The target is a Hedgehog/Intein (Hint) domain-containing protein from Roseobacteraceae.

Target sequence: MLQTIDDDQLLENVMMKLDSSEVATKRPRPQRDALSWTLPGFVAGARVATSFGNLPIEALRLRDPVRTISGDYLPVKWIDKIQLDTKFLSLHPEANPIFIPQGSLAPMAPNSDILVSPVQNLKLPKHTSGTPAISAQSIVGRGNIARKSQQNLTYYLFHCGEDTSISIDGLWFEILHK

Starting minibinder sequence: MEVEVRVKFDSDGNPQIQVIRPKNEYERTTLSGNGDVTAERVGNKIVIESPLSSEEVPDDDADEDGWYTVELEVPDD

The two are predicted to dock like this:
Amino acid sequence: MLQTIDDDQLLENVMMKLDSSEVATKRPRPQRDALSWTLPGFVAGARVATSFGNLPIEALRLRDPVRTISGDYLPVKWIDKIQLDTKFLSLHPEANPIFIPQGSLAPMAPNSDILVSPVQNLKLPKHTSGTPAISAQSIVGRGNIARKSQQNLTYYLFHCGEDTSISIDGLWFEILHK
Amino acid sequence: MEVEVRVKFDSDGNPQIQVIRPKNEYERTTLSGNGDVTAERVGNKIVIESPLSSEEVPDDDADEDGWYTVELEVPDD
Repeated sequence: MLQTIDDDQLLENVMMKLDSSEVATKRPRPQRDALSWTLPGFVAGARVATSFGNLPIEALRLRDPVRTISGDYLPVKWIDKIQLDTKFLSLHPEANPIFIPQGSLAPMAPNSDILVSPVQNLKLPKHTSGTPAISAQSIVGRGNIARKSQQNLTYYLFHCGEDTSISIDGLWFEILHK
Repeated sequence: MEVEVRVKFDSDGNPQIQVIRPKNEYERTTLSGNGDVTAERVGNKIVIESPLSSEEVPDDDADEDGWYTVELEVPDD
């Protein structure tokens, strides 16, 4: 209750200071409230840890038992293929995937190059259990991690009927049930 | 086929369109992009069209995140 009031006041103070700060070179607000890409997912070739071994995500099927961070296996209950064509990507380059090279976050993590949606959340390997997941786009600039333009693109996404984290190429990724 | 189409407009009035093609209850393909579907504001309505059909929704029918949703007939595949 009191925390909410302090947060609101802090935000208003920052906004007021920016408006009155005499920013002489650039006064106007951004001209557009551009839509950001909001759908998570993984590009083909990302390997999901399952009870059958590491399967390419494009080969994952309903009921496949996916290894979760709790140590349990949960069946795939839902699958989406999210397709972005060349024209869409030219208009919305922010939807392009983040390239996470082999070993870029820790030795053997990821254990192969992967491409993931910019809003796909993951847990960094150097953090202890309980550290919140962060988006892939927020780690651009670490090592050789970068957004990588595509001519066309498919993000594969699934859930297991509940929020969990799953292992892809040795990294833990957050999968939300909606 | 009949699909679900979701449309959201940015502050410049440009649409983002998602065409959701179900394979079954648990699997789908979502096309984000130009596809065969267009959307525009016309007066107090959103007009959403494919080569096969056209739907109109009131401009106050957006959900709390700003998305308009219709069912629309589109070419198969």

Every structure and binding outcome described here is a computational prediction, not a measurement.

With the binder replacements Tyr26→Phe and Arg28→Met, the first mutant is predicted to grip the target far worse than the starting design. Originally, Tyr26 lies against target Leu62, while Arg28, in the binder's third strand, rests on target Trp78 and forms a salt bridge with target Asp80. Their backbones hydrogen-bond to the target strand at Ile79 and Lys81. The mutant cannot be placed reliably on the target. Methionine's lack of a charge to pair with Asp80 is a plausible cause, although the two replacements are not separated.

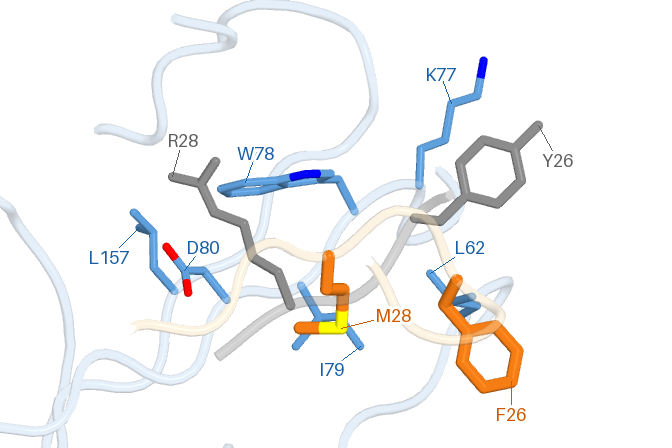
Tyr26→Phe and Arg28→Met near target Leu62, Trp78, Ile79 and Asp80, with old side chains in gray, new ones in orange and target residues in blue. Each close-up shows one of several predicted models, with close polar atoms joined by dashes; the text counts only contacts that most of the models share.

The Phe9→Val, Tyr26→Glu mutant is set against the starting design, and its predicted binding is superior. Phe9, in the first strand, only grazes target Leu35, and valine makes no lasting contact. Glu26 keeps the loop's contacts with target Leu62 and Ile79 and adds a salt bridge to target Arg63. That charge pair may help, but neither replacement can be credited alone. Both are carried forward.

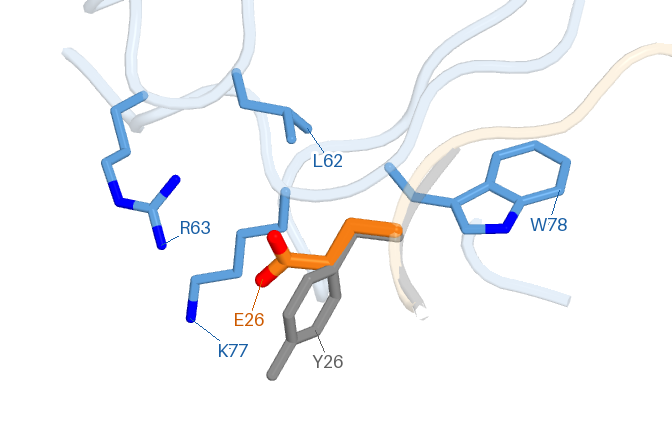
Tyr26→Glu beside target Leu62 and Arg63.

Glu26→Ser with Glu27→Ser is likely to be highly detrimental to binding relative to the best design so far. Both glutamates lean on target Leu62, and Glu26 also reaches target Arg63. The double serine mutant has no dependable binding mode, perhaps because two short polar side chains leave the leucine uncovered and remove the negative charge near the arginine.

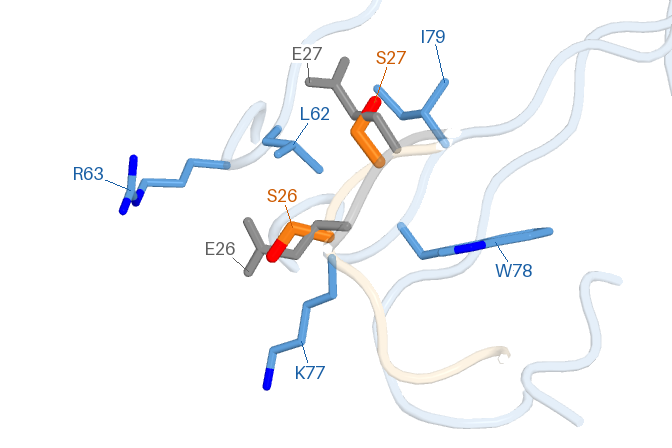
Glu26→Ser and Glu27→Ser near target Leu62, Arg63 and Ile79.

The model suggests that Ser32→Ile enhances recognition of the target. Serine, at the end of the third strand, touches target Trp37 and Phe88 and makes a backbone hydrogen bond to target Gln83. Isoleucine keeps these, extends to target Ile82, Leu84 and the body of Gln83, and adds a backbone bond to target Asp85. A branched hydrocarbon that favors strand geometry appears to fill this hydrophobic patch better than a small hydroxyl group. The gain comes even though binder Glu26 loses its salt bridge in this model, and Ile32 is retained.

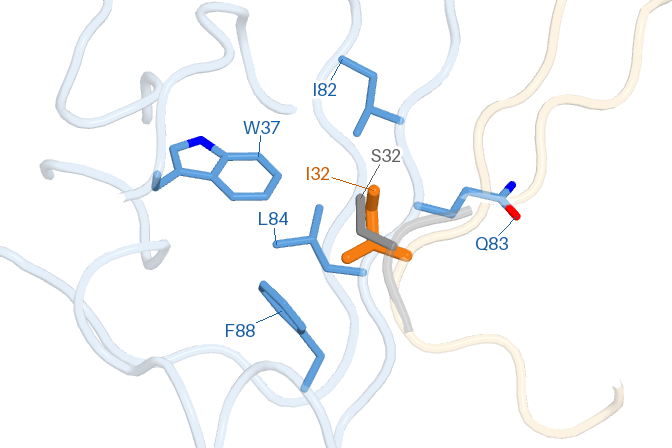
Ser32→Ile among target Trp37, Ile82, Gln83, Leu84 and Phe88.

The next mutant, Thr30→Trp with Gly33→Lys, is a large predicted regression from the best design so far. Thr30 sits mid-strand, where it hydrogen-bonds to target Asp80, pairs its backbone with target Lys81 and Gln83, and contacts target Ile82. Gly33, in the following loop, just brushes target Asp85 and Phe88. No credible complex emerges for the mutant. Tryptophan removes the hydroxyl and may crowd the paired strands, though lysine could also contribute.

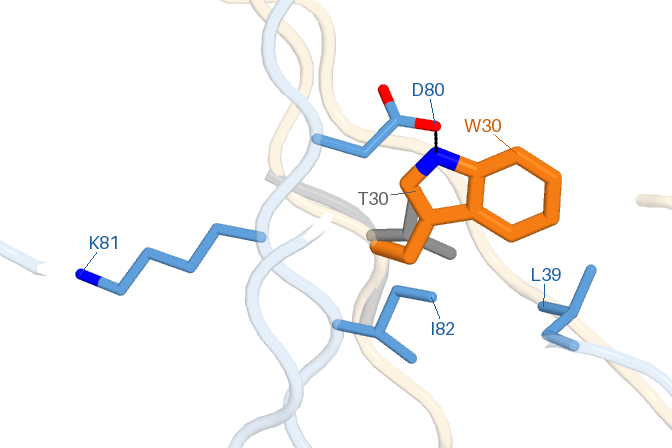
Thr30→Trp near target Asp80, Lys81 and Ile82.

With Gln18→Val and Arg28→Tyr, the binder is expected to grip the target much more weakly. Gln18, in the second strand, has only a marginal contact with target Leu39, which valine does not sustain. Tyr28 preserves the backbone bonds and still lies against target Trp78 and Asp80, but it cannot form the salt bridge. The binder shifts, and its Ile32 loses side-chain contact with target Gln83. An aromatic ring may be a poor substitute for the charge, with the caveat that position 18 changes too.

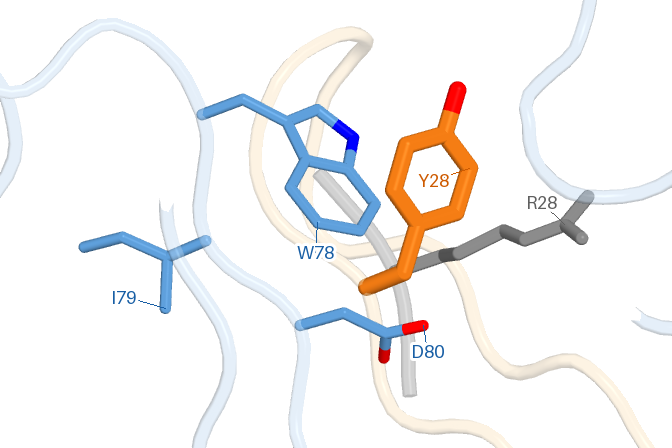
Arg28→Tyr beside target Trp78, Ile79 and Asp80.

The Lys8→Glu, Arg28→Tyr mutant is compared with the best design so far, and its computed binding is far inferior. In the first strand, position 8 trades contact with target Leu35 for a salt bridge to target Arg32. The binder again shifts, and Tyr28 keeps only its backbone bond to target Lys81. The new charge pair does not rescue the mutant. Every loss of Arg28 accompanies a large decline, which implicates the arginine without isolating it.

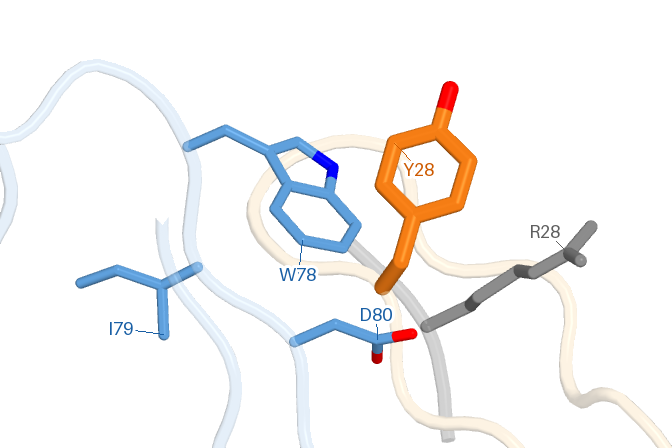
Arg28→Tyr, from the mutant that also carries Lys8→Glu, near target Trp78 and Asp80.

Gly33→Asn is likely to be beneficial for binding. Where glycine scarcely reaches target Phe88, asparagine settles against the ring, although binder Ile32 gives up its backbone bond to target Asp85. Asparagine tolerates many of the loop conformations open to glycine, so it may add contact area with little strain. The replacement joins the best design so far.

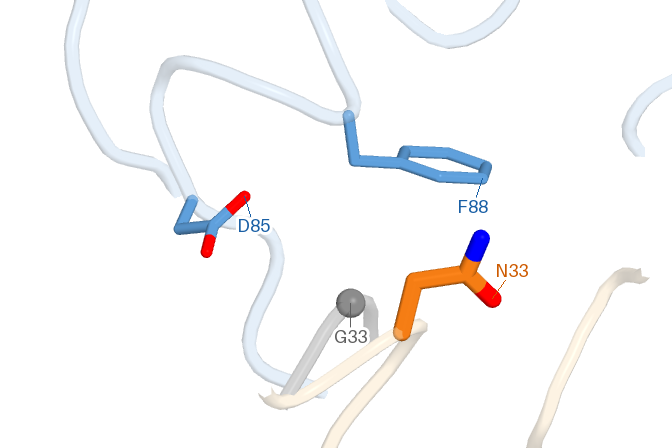
Gly33→Asn next to target Asp85 and Phe88.

The model suggests that Gln18→Trp severely hinders recognition of the target. The glancing contact with target Leu39 disappears, the indole finds no consistent partner, and the binder adopts a different orientation. The loss of so minor a contact does not explain so large an effect.

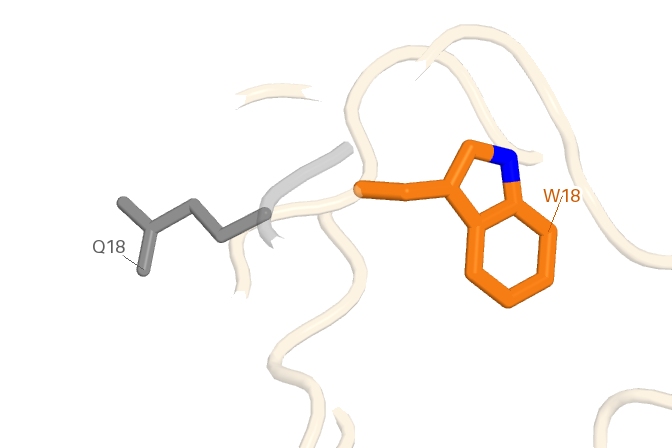
Gln18→Trp in the binder, with no target residue close enough to be drawn.

Pairing Gln16→Phe with Gln18→Trp gives a steep predicted regression from the best design so far. Gln16, also in the second strand, rests against target Leu35 and Phe88, neighbors that might seem to suit phenylalanine. The mutant nevertheless has no trustworthy docked position. Because Trp18 is harmful alone, this says little about Phe16 except that it fails to compensate.

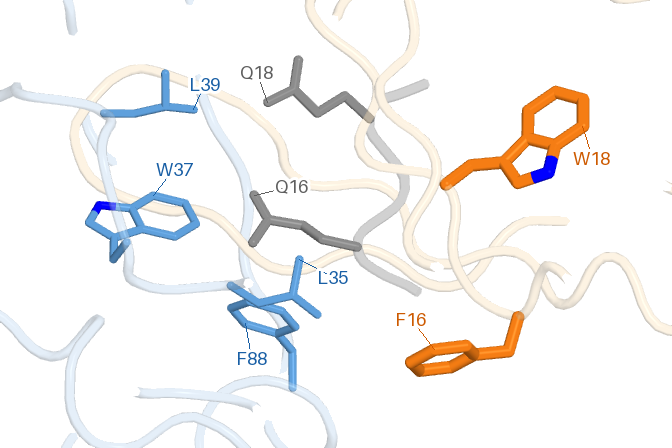
Gln16→Phe and Gln18→Trp with target Leu35, Trp37, Leu39 and Phe88.

With Glu26→Ala and Ile32→Leu, the modelled grip on the target is far worse. Ala26 keeps the contacts with target Leu62 and Ile79 but cannot pair with target Arg63, a salt bridge that comes and goes in models containing Glu26. Leu32 reaches the same hydrophobic residues as isoleucine but loses side-chain contact with target Gln83, and the binder shifts. Leucine's different branching may fit less well, yet these modest contact changes do not fully account for the decline.

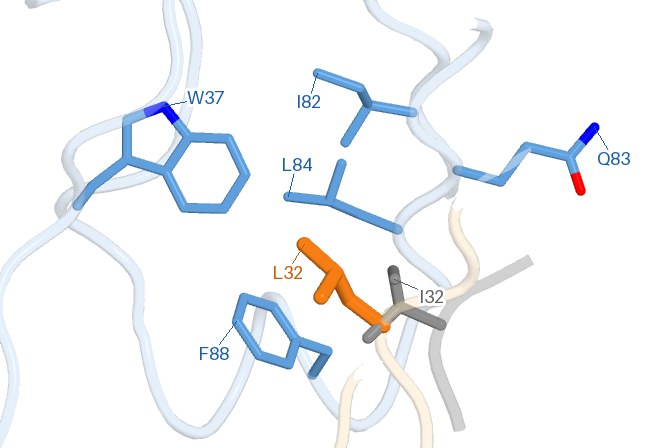
Ile32→Leu among target Trp37, Ile82, Gln83, Leu84 and Phe88.

The Glu26→Tyr, Ile32→Trp mutant is set against the best design so far, and its predicted binding is much inferior. Tyr26 restores the starting residue and its contacts. Trp32 still meets target Trp37 and Phe88 but no longer target Ile82 or Leu84. As the binder shifts, its Glu27 gains contact with target Ile79, but its Lys8 and Asp10 leave target Leu35 and its Thr30 leaves target Ile82. The indole is probably too large for the patch, though the reversion at position 26 may share the cost.

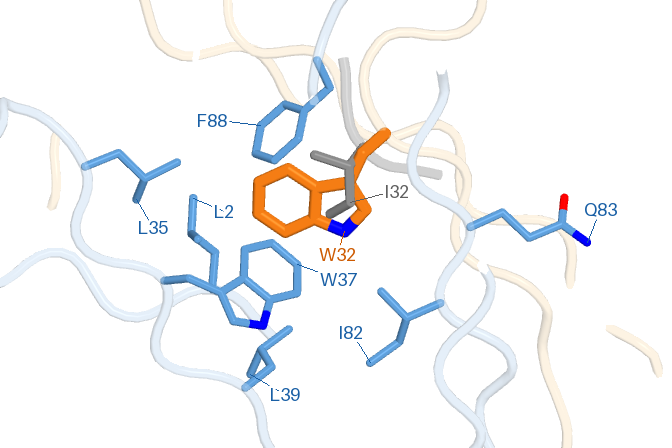
Ile32→Trp near target Leu35, Trp37, Ile82 and Phe88.

Val9→Leu is likely to be neutral for binding and is not kept. Neither side chain engages the target consistently. Binder Gln16 gains contact with target Trp37 while binder Asp10 loses target Leu35, small changes that may offset each other.

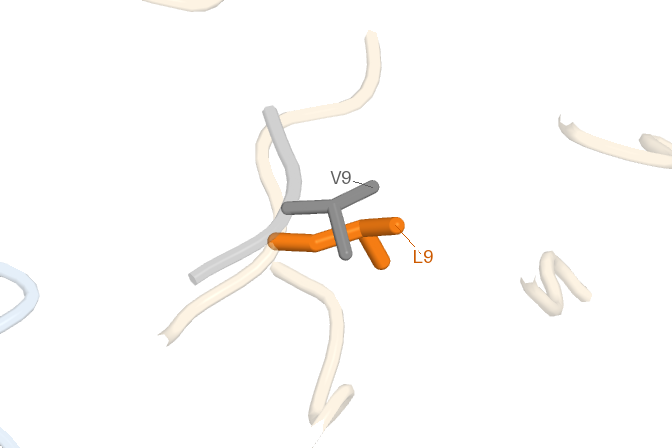
Val9→Leu in the binder, with no target residue close enough to be drawn.

The model suggests that Glu27→Arg with Thr30→Ile strongly hinders recognition. Arg27 leaves target Leu62 and only skims target Leu60, Arg61 and Ile79, bringing positive charge toward an already basic region. Ile30 preserves the backbone pairing and the contact with target Ile82 but loses the hydrogen bonds to target Asp80. The binder shifts, and its Arg28 no longer lies against Asp80. Since isoleucine resembles threonine in branching but lacks the hydroxyl, that group may matter, although Arg27 could be equally responsible.

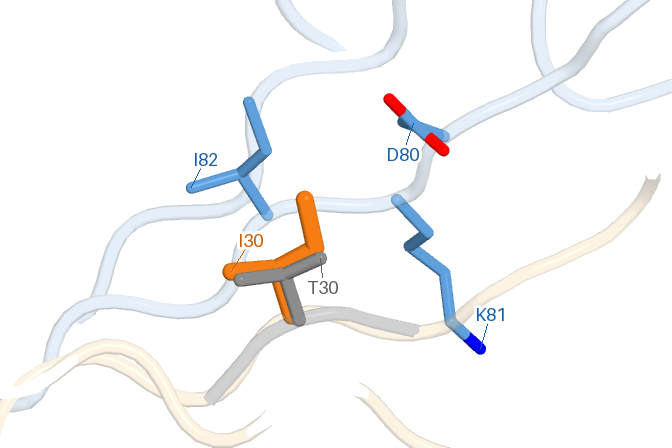
Thr30→Ile beside target Asp80, Lys81 and Ile82.

The Glu26→Gln, Leu31→Ile mutant shows no appreciable predicted change from the best design so far and is not adopted. Gln26 cannot form the salt bridge, but it stays on target Leu62 and adds contact with target Lys77, including a hydrogen bond to its backbone. In the third strand, Ile31 touches target Gln83 more lightly than leucine does, and the binder shifts. A negative charge at position 26 thus appears dispensable.

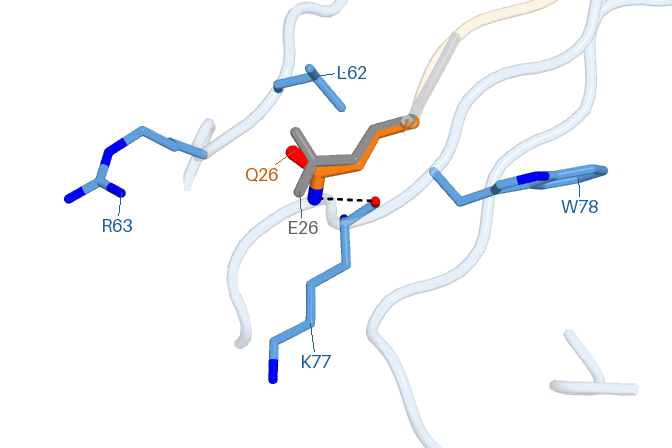
Glu26→Gln near target Leu62, Arg63 and Lys77.

With Asn33→Phe, the binder is predicted to hold the target far less well. The new ring does not stack on target Phe88, which asparagine contacts, and lies against target Asp85 instead. A hydrophobic ring beside a carboxylate is a poor match, and phenylalanine may also suit the loop's backbone less well.

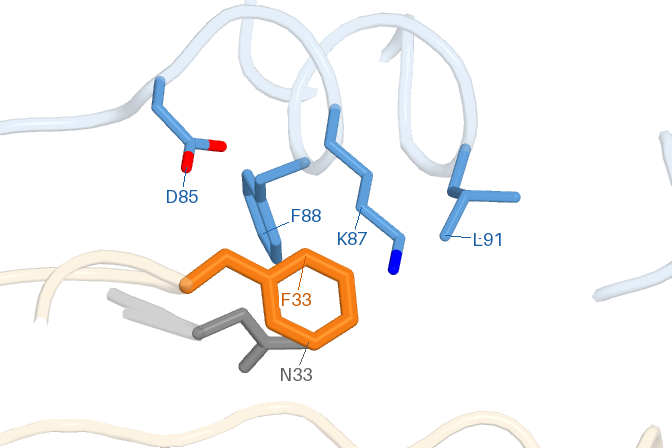
Asn33→Phe near target Asp85 and Phe88.

The Pro15→Lys, Glu26→Pro mutant is compared with the best design so far, and its computed binding is superior. Position 15, in the second strand, only grazes target Leu35 before and after. Pro26 forgoes the salt bridge but keeps the contact with target Leu62 and the backbone bond to target Ile79. Binder Glu27 moves from Leu62 to Ile79, and binder Ile32 loses side-chain contact with target Gln83. The contacts offer no clear explanation. Proline may stiffen the loop leading into the third strand, or removing Pro15 may relax the second. Both replacements are carried forward.

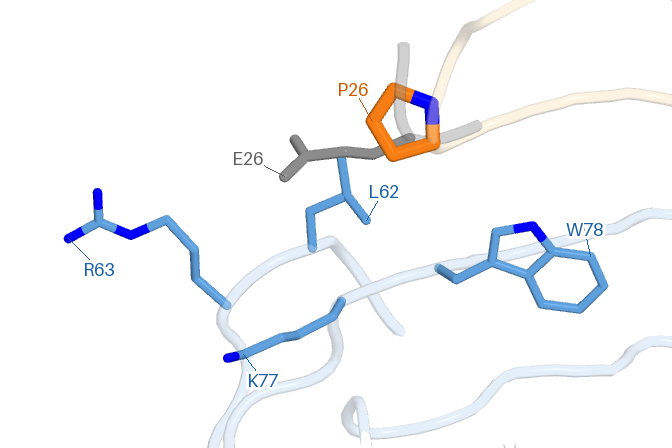
Glu26→Pro beside target Leu62 and Arg63.

Lys15→Ala with Glu27→Met is likely to be neutral for binding and is not retained. Alanine remains as peripheral to target Leu35 as lysine. Met27 covers both target Leu62 and Ile79, but binder Thr29 loses contact with target Lys81, and the added hydrophobic contact brings no net gain.

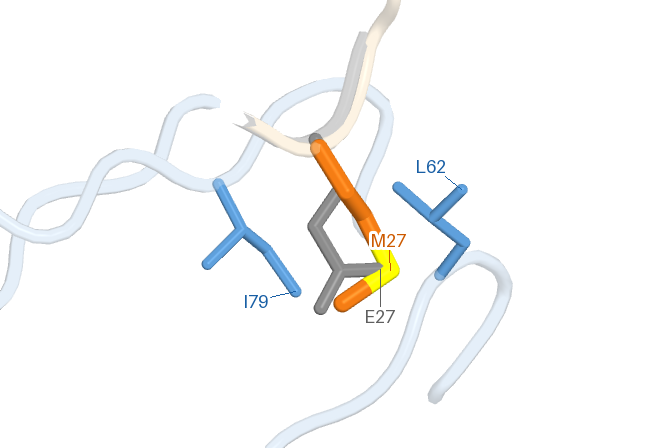
Glu27→Met against target Leu62 and Ile79.

The best design overall carries Phe9→Val, Pro15→Lys, Tyr26→Pro, Ser32→Ile and Gly33→Asn. It is predicted to bind far better than the starting design, with a confidently modelled interface.

Final sequence: MEVEVRVKVDSDGNKQIQVIRPKNEPERTTLINNGDVTAERVGNKIVIESPLSSEEVPDDDADEDGWYTVELEVPDD

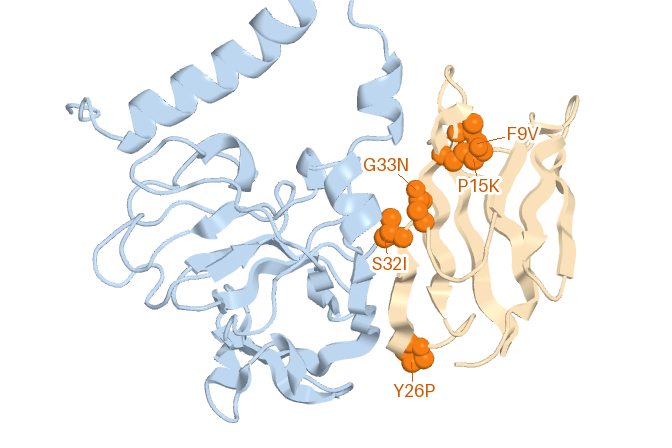
The final complex, with the target in pale blue, the binder in pale orange and side chains that differ from the start as orange spheres.

The predictions favor a binder whose residues 26 to 32 pair through the backbone with target Ile79, Lys81 and Gln83. Along this stretch they favor Thr30, which hydrogen-bonds to target Asp80, and Arg28, which lies over target Trp78 and Asp80, although its salt bridge is absent from the final model. The clearest gains come from isoleucine at position 32, against target Trp37, Ile82, Leu84 and Phe88, and a compact asparagine at position 33, against Phe88. Position 26 contacts target Leu62 and needs no charge, with proline present in the best design. Binder Thr29 and Leu31 add contacts along the target strand, Lys8 and Asp10 cover target Leu35, and positions 9 and 15 appear tolerant. The predictions argue against tryptophan at 18 and phenylalanine at 33. On the weaker evidence of paired replacements, they also disfavor losing Arg28 or Thr30, placing leucine or tryptophan at 32, and shortening both 26 and 27 to serine.